A tryptophan on a helix of the target, a YcfA family protein, marks a site that also takes in polar loops and several charged side chains. The binder is a nanobody, numbered sequentially rather than by an antibody scheme. Every structure here, and every gain, loss or tie, is computed rather than measured.

Target sequence: MVTRDFSGYDVMKVLVNKGNFERTRVRGDHVRLEWVHPDGSDVETRHVTVPLHDRVRVGTLRQIAENAGAKEFDAFCRWVDRNR

Starting nanobody: ELQLVESGGGLVQAGGSLTVSCAASGRTIRFYFMAWSRQAPGKERELVAGIYSSGSTDYADTVKGRFTISRDNAKNTLYLQMNSLKPEDTAMYYCAATTGISPELYAGKYYWGQGTQVTVSG

Structure prediction before any mutation:
Amino acid sequence: MVTRDFSGYDVMKVLVNKGNFERTRVRGDHVRLEWVHPDGSDVETRHVTVPLHDRVRVGTLRQIAENAGAKEFDAFCRWVDRNR
Amino acid sequence: ELQLVESGGGLVQAGGSLTVSCAASGRTIRFYFMAWSRQAPGKERELVAGIYSSGSTDYADTVKGRFTISRDNAKNTLYLQMNSLKPEDTAMYYCAATTGISPELYAGKYYWGQGTQVTVSG
């Protein structure tokens, strides 16, 4: 069983530190992250909004994983867990 | 297209130090995951060190504490500082860049240099 119990801070830090996402904006208790394909924004850009809660709801975590380009949700959770 | 050219390899005595460089052209390296890999004769290529756009770094256990990866975005150049060199560090050192960071998060294209030889006598 892979953990799905992460703070928003955990998720944000892993995406920034090991996912090549950059913080673009903070609005209230949410942070917006952006990944731009290194060959140009016209190739691909991804956006993820992460709620900075003590515990991110699993449904929200699934949406974050999808928007970040994860192949599978459980794989995303393992990746976050090992890099937090 | 991103192109990578390594330099700075050479012969060095065991215990010595050497810096290898990777000059990039065609694209800024700022947005890539950049890495150094090495391959000794008869062995598989292994990842030695990597640096993310954030500046976070990862190292193979065999080089931790001895090697330092760094990046100079203004010069579009990646560096590997190698200290306390051992005969087992002898290898062809390759600069690499990719958009893919892990098997869990997007497939990426890899760009490779031609390599620079580091030989440690001892």
């Amino acid at each position: 069983m892979v953990t799905r119990d992460f703070s928003g801070y955990d998720v944000m830090k892993v995406l920034v530190n090991k996912g090549n996402f950059e913080r673009t904006r903070v609005r209230g208790d949410h942070v917006r992250l952006e990944w731009v394909h290194p060959d140009g924004s016209d190739v691909e850009t991804r956006h993820v909004t992460v709620p900075l809660h003590d515990r991110v709801r699993v449904g929200t975590l699934r949406q974050i994983a999808e928007n970040a380009g994860a192949k599978e949700f459980d794989a995303f959770c393992r990746w976050v867990d090992r890099n937090r | 297209e991103l192109q990578l050219v390594e330099s700075g390899g050479g012969l060095v005595q065991a215990g010595g130090s050497l810096t290898v460089s990777c000059a990039a052209s065609g694209r800024t390296i700022r947005f890539y995951f950049m890495a150094w890999s090495r391959q000794a004769p008869g062995k598989e290529r292994e990842l030695v060190a990597g640096i993310y756009s954030s500046g976070s770094t990862d190292y193979a256990d065999t080089v931790k504490g001895r090697f330092t990866i760094s990046r100079d975005n203004a010069k579009n150049t990646l560096y590997l500082q190698m200290n306390s060199l051992k005969p087992e560090d002898t290898a062809m050192y390759y600069c690499a860049a990719t958009t893919g960071i892990s098997p869990e998060l997007y497939a990426g294209k890899y760009y490779w240099g031609q390599g620079t030889q580091v030989t440690v006598s001892g």

Each round makes substitutions in the baseline, the best nanobody so far.

## Round 1: S54T

S54T adds a methyl group to a CDR2 serine that rests against target N17 and hydrogen-bonds to its backbone. In short, much worse binding is predicted. The variant has no reliable pose; a branched side chain may crowd this close contact.

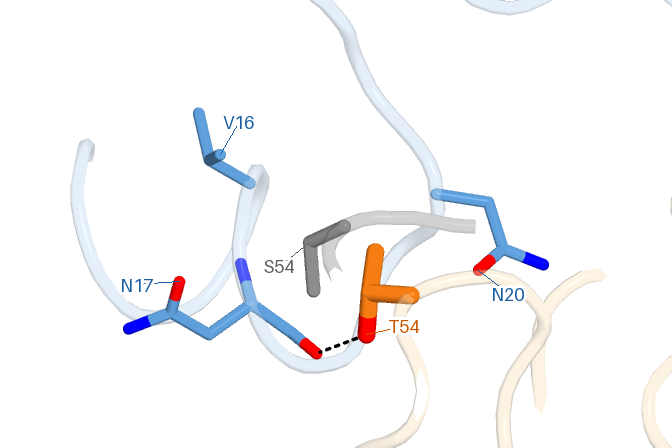
S54T beside target V16, N17 and N20, with the old side chain gray, the new one orange and target residues blue. Throughout, dashed lines are the polar contacts of just the one model drawn; the text follows the consensus of the predictions, so the two can differ.

## Round 2: R30S and S56G

R30S removes a CDR1 arginine salt-bridged to target E22, and S56G trims a CDR2 serine touching target N17. Predicted affinity falls far below the baseline. No dependable complex emerges, and the loss of either contact could be responsible.

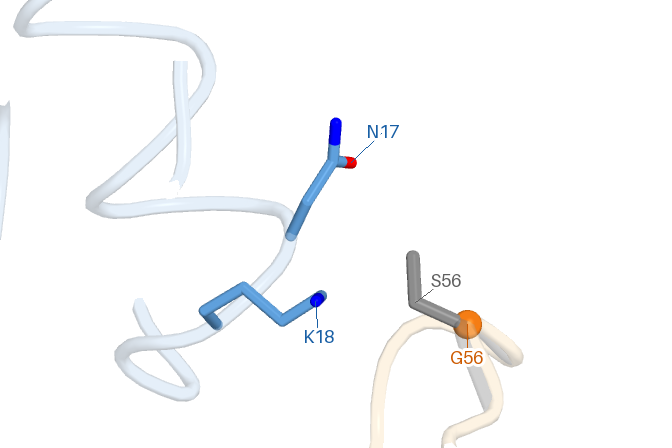
S56G, overlaid on the earlier pose, near target N17 and K18.

## Round 3: L105I

L105I reshapes a CDR3 leucine nestled against target A70, F76 and W79. Placed in the baseline, it leaves modelled binding about where it was and is not kept. Isoleucine retains the two aromatic contacts, which may suffice, although it leaves A70 and binder R27 loses its salt bridge to target D39.

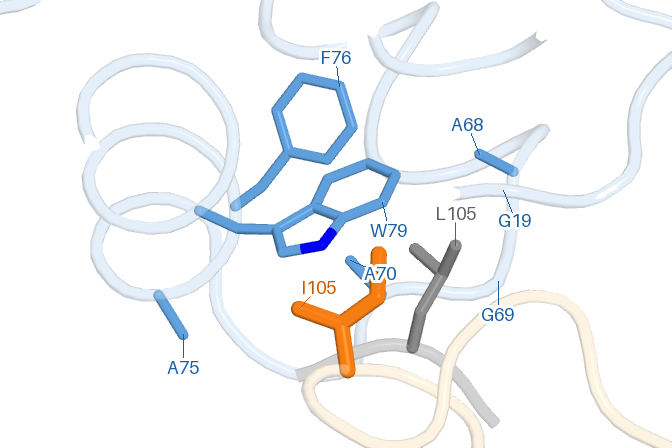
L105I among target A70, F76 and W79.

## Round 4: T99P and E104D

In CDR3, T99P replaces a threonine lying against target H37 and P38, while E104D shortens a glutamate that touches target A75 and W79 and pairs with R82. Set against the baseline, this is predicted to be a far weaker binder. Its placement is uncertain: proline may distort the loop, or aspartate may lack reach.

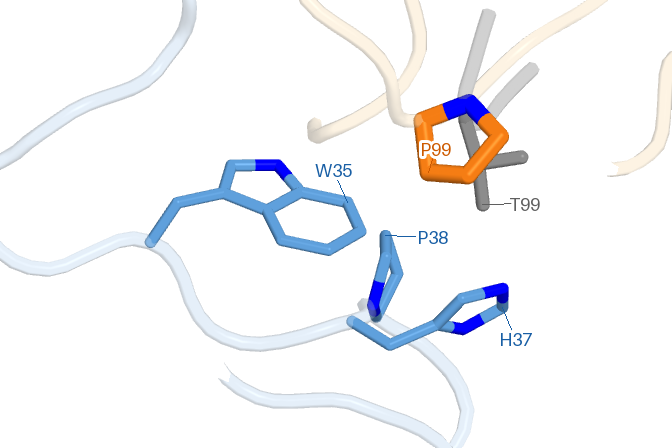
T99P beside target W35, H37 and P38.

## Round 5: Y32R and Y106S

Y32R replaces a CDR1 tyrosine that covers target P38 and hydrogen-bonds to D39; Y106S removes a CDR3 ring touching target R46. Following these substitutions, the nanobody is expected to bind much more weakly. It finds no convincing pose, perhaps for want of one or both rings.

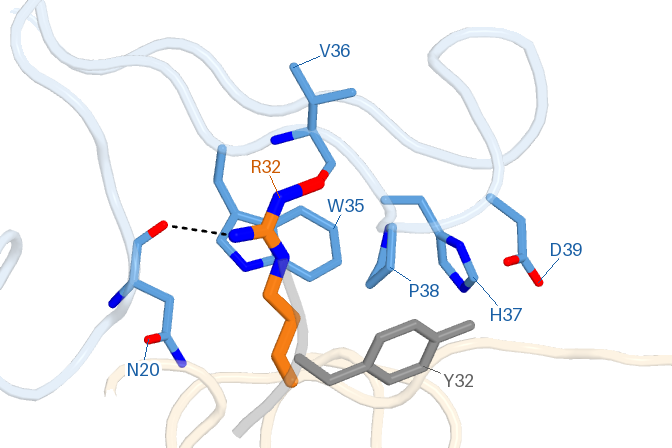
Y32R near target N20, P38 and D39.

## Round 6: F33L

F33L changes a CDR1 phenylalanine that only grazes target N20. The prediction, in brief, is much worse binding. No trustworthy pose results, and so slight a contact does not explain the loss. The ring may support the nanobody's own loops.

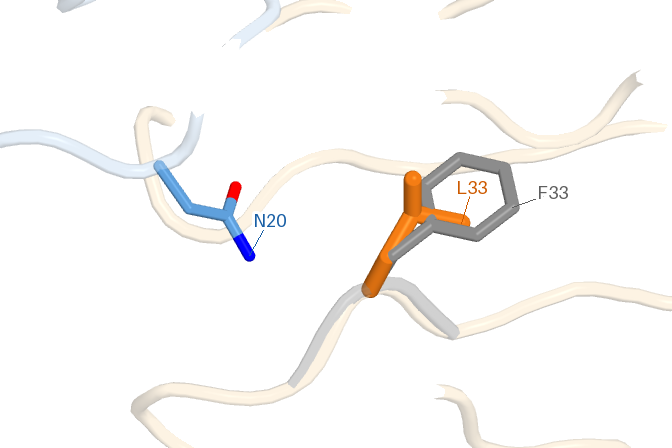
F33L, overlaid on the earlier pose, near target N20.

## Round 7: R30H and S54K

R30H alters the partner of target E22, and S54K lengthens the serine at target N17. Computed affinity decreases relative to the baseline. Histidine makes no lasting contact, while lysine hydrogen-bonds to the backbone of target V16. Binder Y52 gains a hydrogen bond to target W79, but polar links to target N20, K18 and D39 disappear, suggesting a shifted fit.

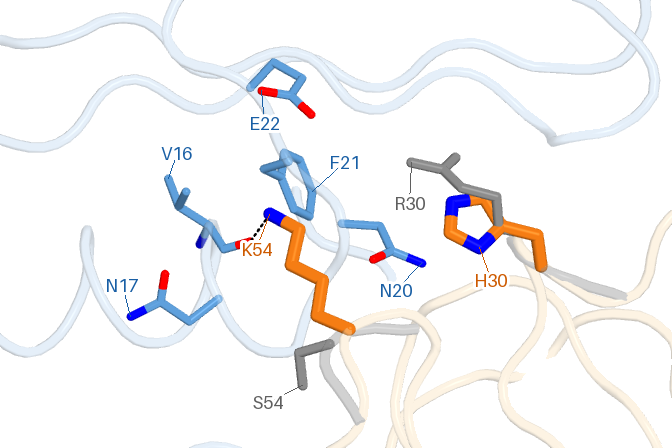
S54K and R30H near target V16, N17 and E22, with the old binder overlaid on the new pose.

## Round 8: I101V

I101V shortens a CDR3 isoleucine that sits against target G19 and N20. Introduced into the baseline, still the starting design, it shifts predicted binding favorably and is carried forward. Valine touches the same residues, so the contacts leave the gain unexplained.

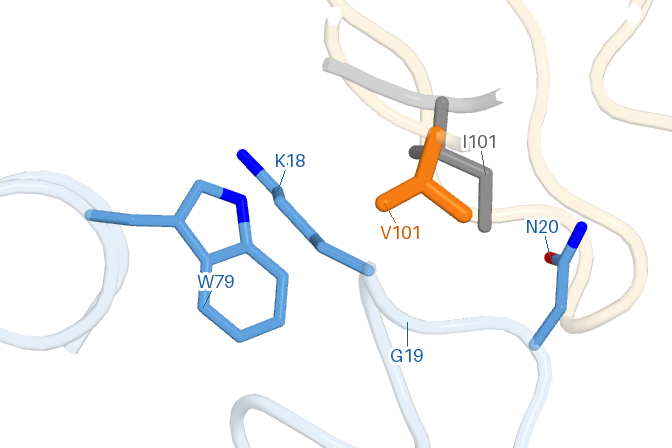
I101V beside target G19 and N20.

## Round 9: F31R and V101I

F31R replaces a CDR1 ring resting on target P38, and V101I restores isoleucine beside target G19 and N20. Compared with the baseline, the variant is a stronger predicted binder and takes its place. R31 spans target V36 and P38, I101 now meets target G19, F21 and W35, and contacts form elsewhere with target N17 and N83. Only F31R separates this design from the start, so arginine probably drives the gain, perhaps through its longer reach.

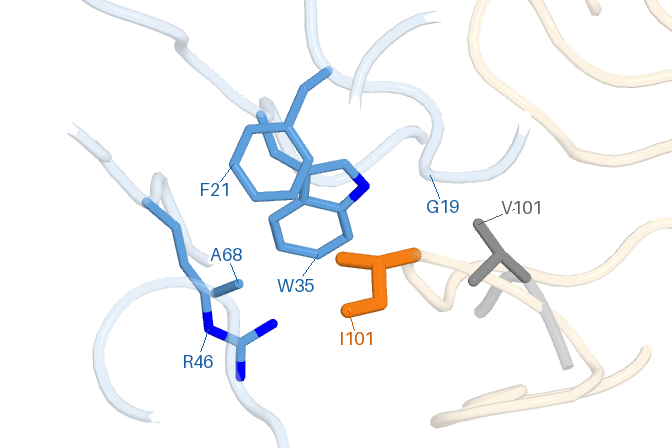
V101I near target G19, F21 and W35, with the old binder overlaid on the new pose.

## Round 10: S54H

S54H puts a ring where serine bonds to the backbone of target N17. Afterward, the nanobody is predicted to bind far more weakly. Histidine touches target V16 and hydrogen-bonds to N17, but the backbone bond is gone. Together with the threonine and lysine variants, this suggests a position suited to a small donor.

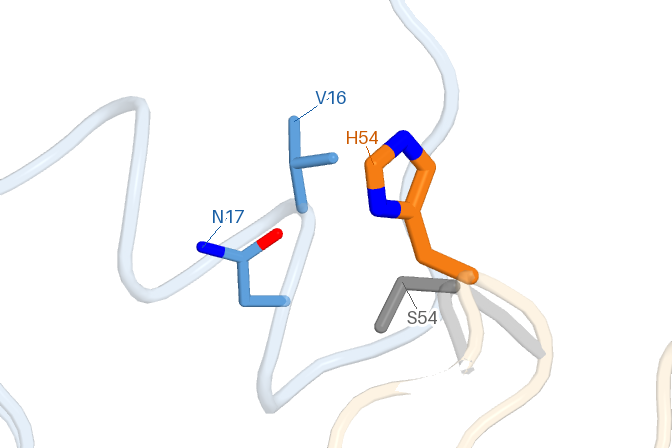
S54H beside target V16 and N17.

## Round 11: S102E

S102E replaces a CDR3 serine that lies against target W79 and hydrogen-bonds to both it and the backbone of target K18. The short version is better predicted binding, and a new baseline. Glutamate gives up those hydrogen bonds but stays on W79 and forms a salt bridge with target R82, a plausible source of the gain. The binder's backbone also gains bonds to target N20 and K71, while its I101 leaves target F21 and W35.

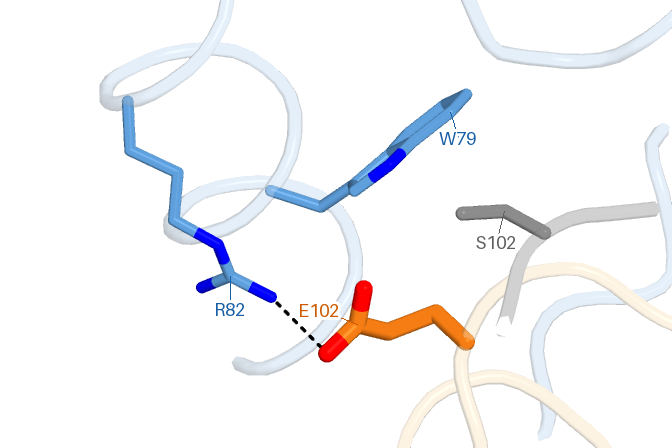
S102E beside target W79 and R82, with the old binder overlaid on the new pose.

## Round 12: Y32L

Y32L removes the tyrosine that covers target P38 and hydrogen-bonds to its backbone and to target D39. Modelled affinity drops sharply from the baseline. Leucine still touches P38 but makes neither bond, and binder Y111 also lets go of D39. Nonpolar contact alone appears insufficient here.

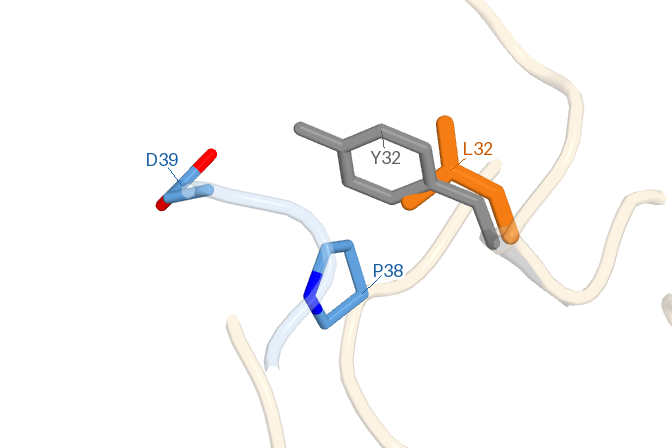
Y32L beside target P38 and D39.

## Round 13: P103E and L105G

P103E changes a CDR3 proline with no persistent target contact, and L105G strips away the side chain facing target A70, F76 and W79. In the baseline, the pair shifts computed binding unfavorably. E103 pairs with target R82 as binder E102 loses that bridge, and G105 merely brushes target K71. The likely cost is hydrophobic packing, with no net salt bridge to compensate, though the two effects cannot be separated.

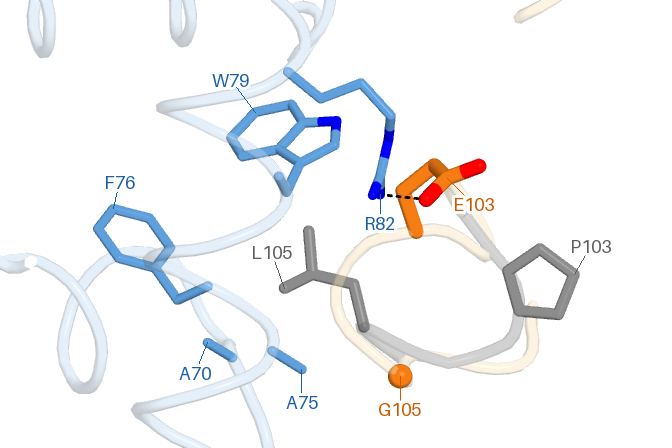
L105G and P103E near target A70, F76, W79 and R82.

## Round 14: Y52R

Y52R replaces a CDR2 tyrosine lying along target K18. Against the baseline, the variant is a much weaker predicted binder. Arginine hydrogen-bonds to the lysine's backbone but brings like charges together, and the salt bridge from binder D58 to K18 vanishes, as do binder S56's contacts with target N17. Repulsion is the probable cause.

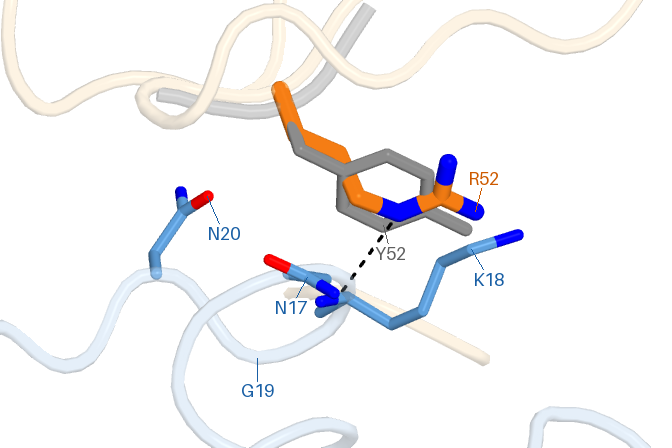
Y52R beside target N17 and K18.

## Round 15: R31G and Y111W

R31G removes the side chain spanning target V36 and P38, and Y111W enlarges a CDR3 tyrosine hydrogen-bonded to target D39. With both changes, the nanobody is expected to bind far less strongly. Its pose is unresolved; either substitution could loosen the hold on this target loop.

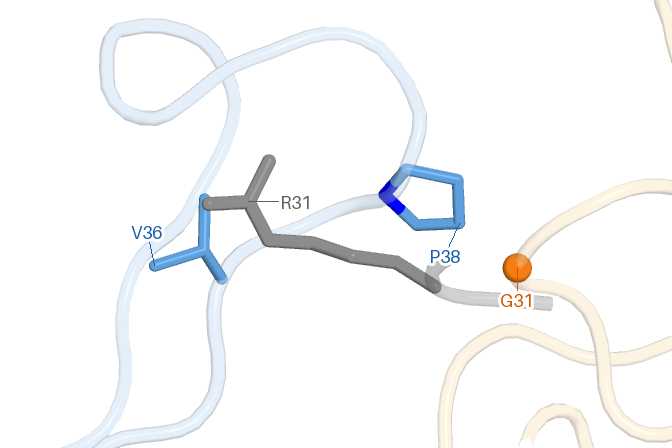
R31G beside target V36 and P38.

## Round 16: T99V

T99V swaps a hydroxyl for a methyl in the threonine touching target H37 and P38. Put briefly, the prediction is much worse binding. Valine keeps both contacts and adds target W35, yet binder Y32 loses its bond to the P38 backbone and binder Y111 its packing against target D39. The hydroxyl may help organize these neighbors.

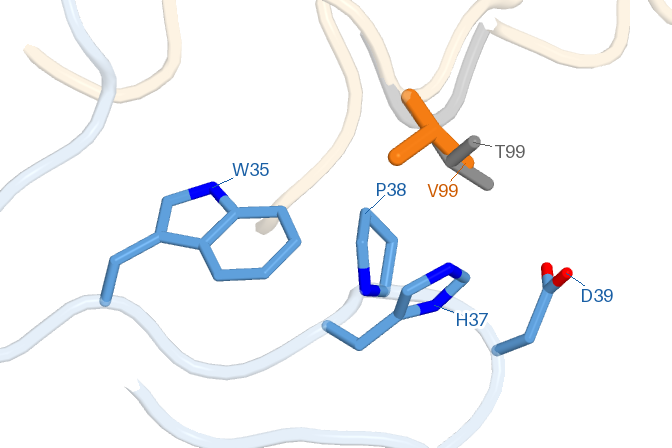
T99V among target W35, H37, P38 and D39.

## Round 17: L105F

L105F puts an aromatic ring in place of the leucine against target A70, F76 and W79. Predicted affinity roughly matches the baseline, which keeps leucine. Phenylalanine preserves all three contacts and the backbone bond to target K71, suggesting that this patch accepts several hydrophobic shapes.

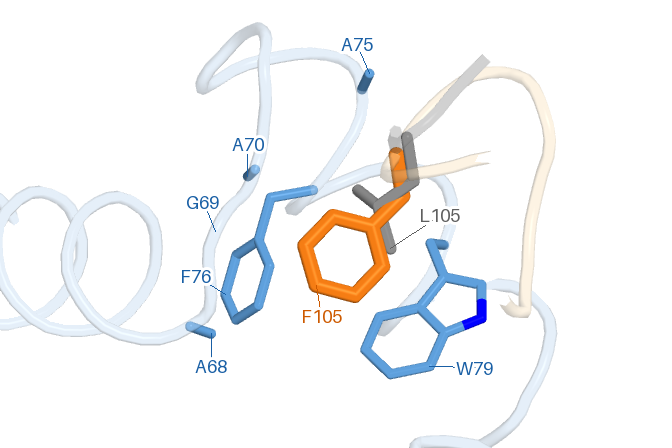
L105F among target A70, F76 and W79.

## Round 18: S53H and L105W

S53H replaces a CDR2 serine hydrogen-bonded to target N20, and L105W enlarges the leucine at target A70, F76 and W79. Added to the baseline, they move modelled binding unfavorably. Histidine reaches target E22 but loses the side-chain bond to N20, while tryptophan spreads onto target A68, G69 and A75. The lost bond or the added bulk may outweigh the wider contact.

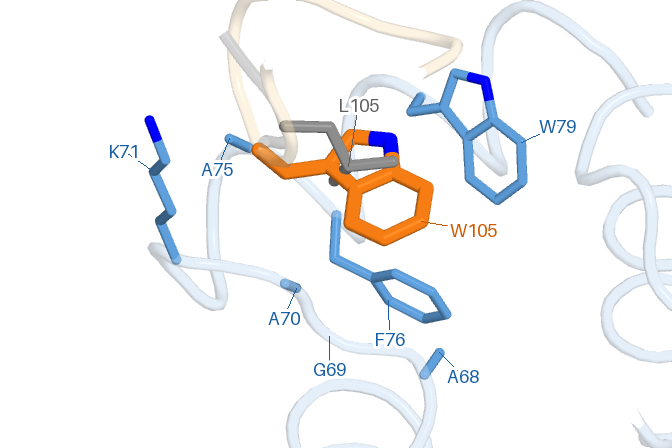
L105W among target A68, G69, A70, A75, F76 and W79.

## The resulting design

The best design comes from round 11. It carries F31R and S102E, with I101 restored, and is predicted to bind far better than the start.

Final nanobody: ELQLVESGGGLVQAGGSLTVSCAASGRTIRRYFMAWSRQAPGKERELVAGIYSSGSTDYADTVKGRFTISRDNAKNTLYLQMNSLKPEDTAMYYCAATTGIEPELYAGKYYWGQGTQVTVSG

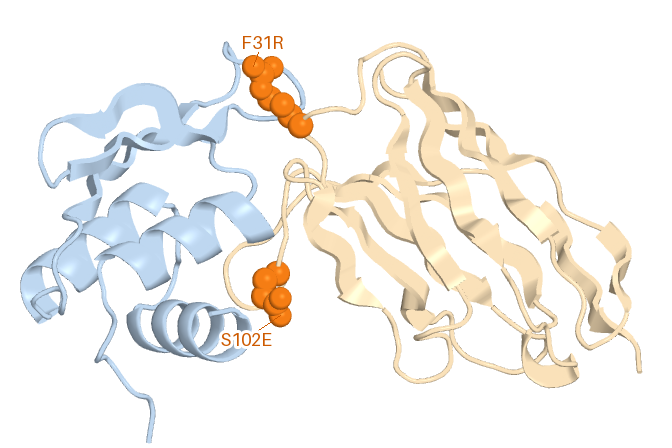
The final complex, with the target pale blue, the binder pale orange and side chains that differ from the start as orange spheres.

At the target's P38 and D39 loop, the predictions favor a binder that combines packing with polar groups: arginine at 31, tyrosine at 32 and threonine at 99, accompanied by R27 and Y111. Along target N17 to E22, they favor a small serine at 54 and an uncharged ring at 52, with binder S53 and S56 supplying hydrogen bonds and D58 and R30 supplying salt bridges. Around target W79 and R82, they favor glutamate at 102 and a hydrophobic side chain at 105, where leucine, isoleucine and phenylalanine fare about equally.

The predictions argue against bulk at binder position 54, positive charge beside target K18, and nonpolar replacements for binder Y32 or T99. They also favor keeping binder F33, even though it scarcely meets the target.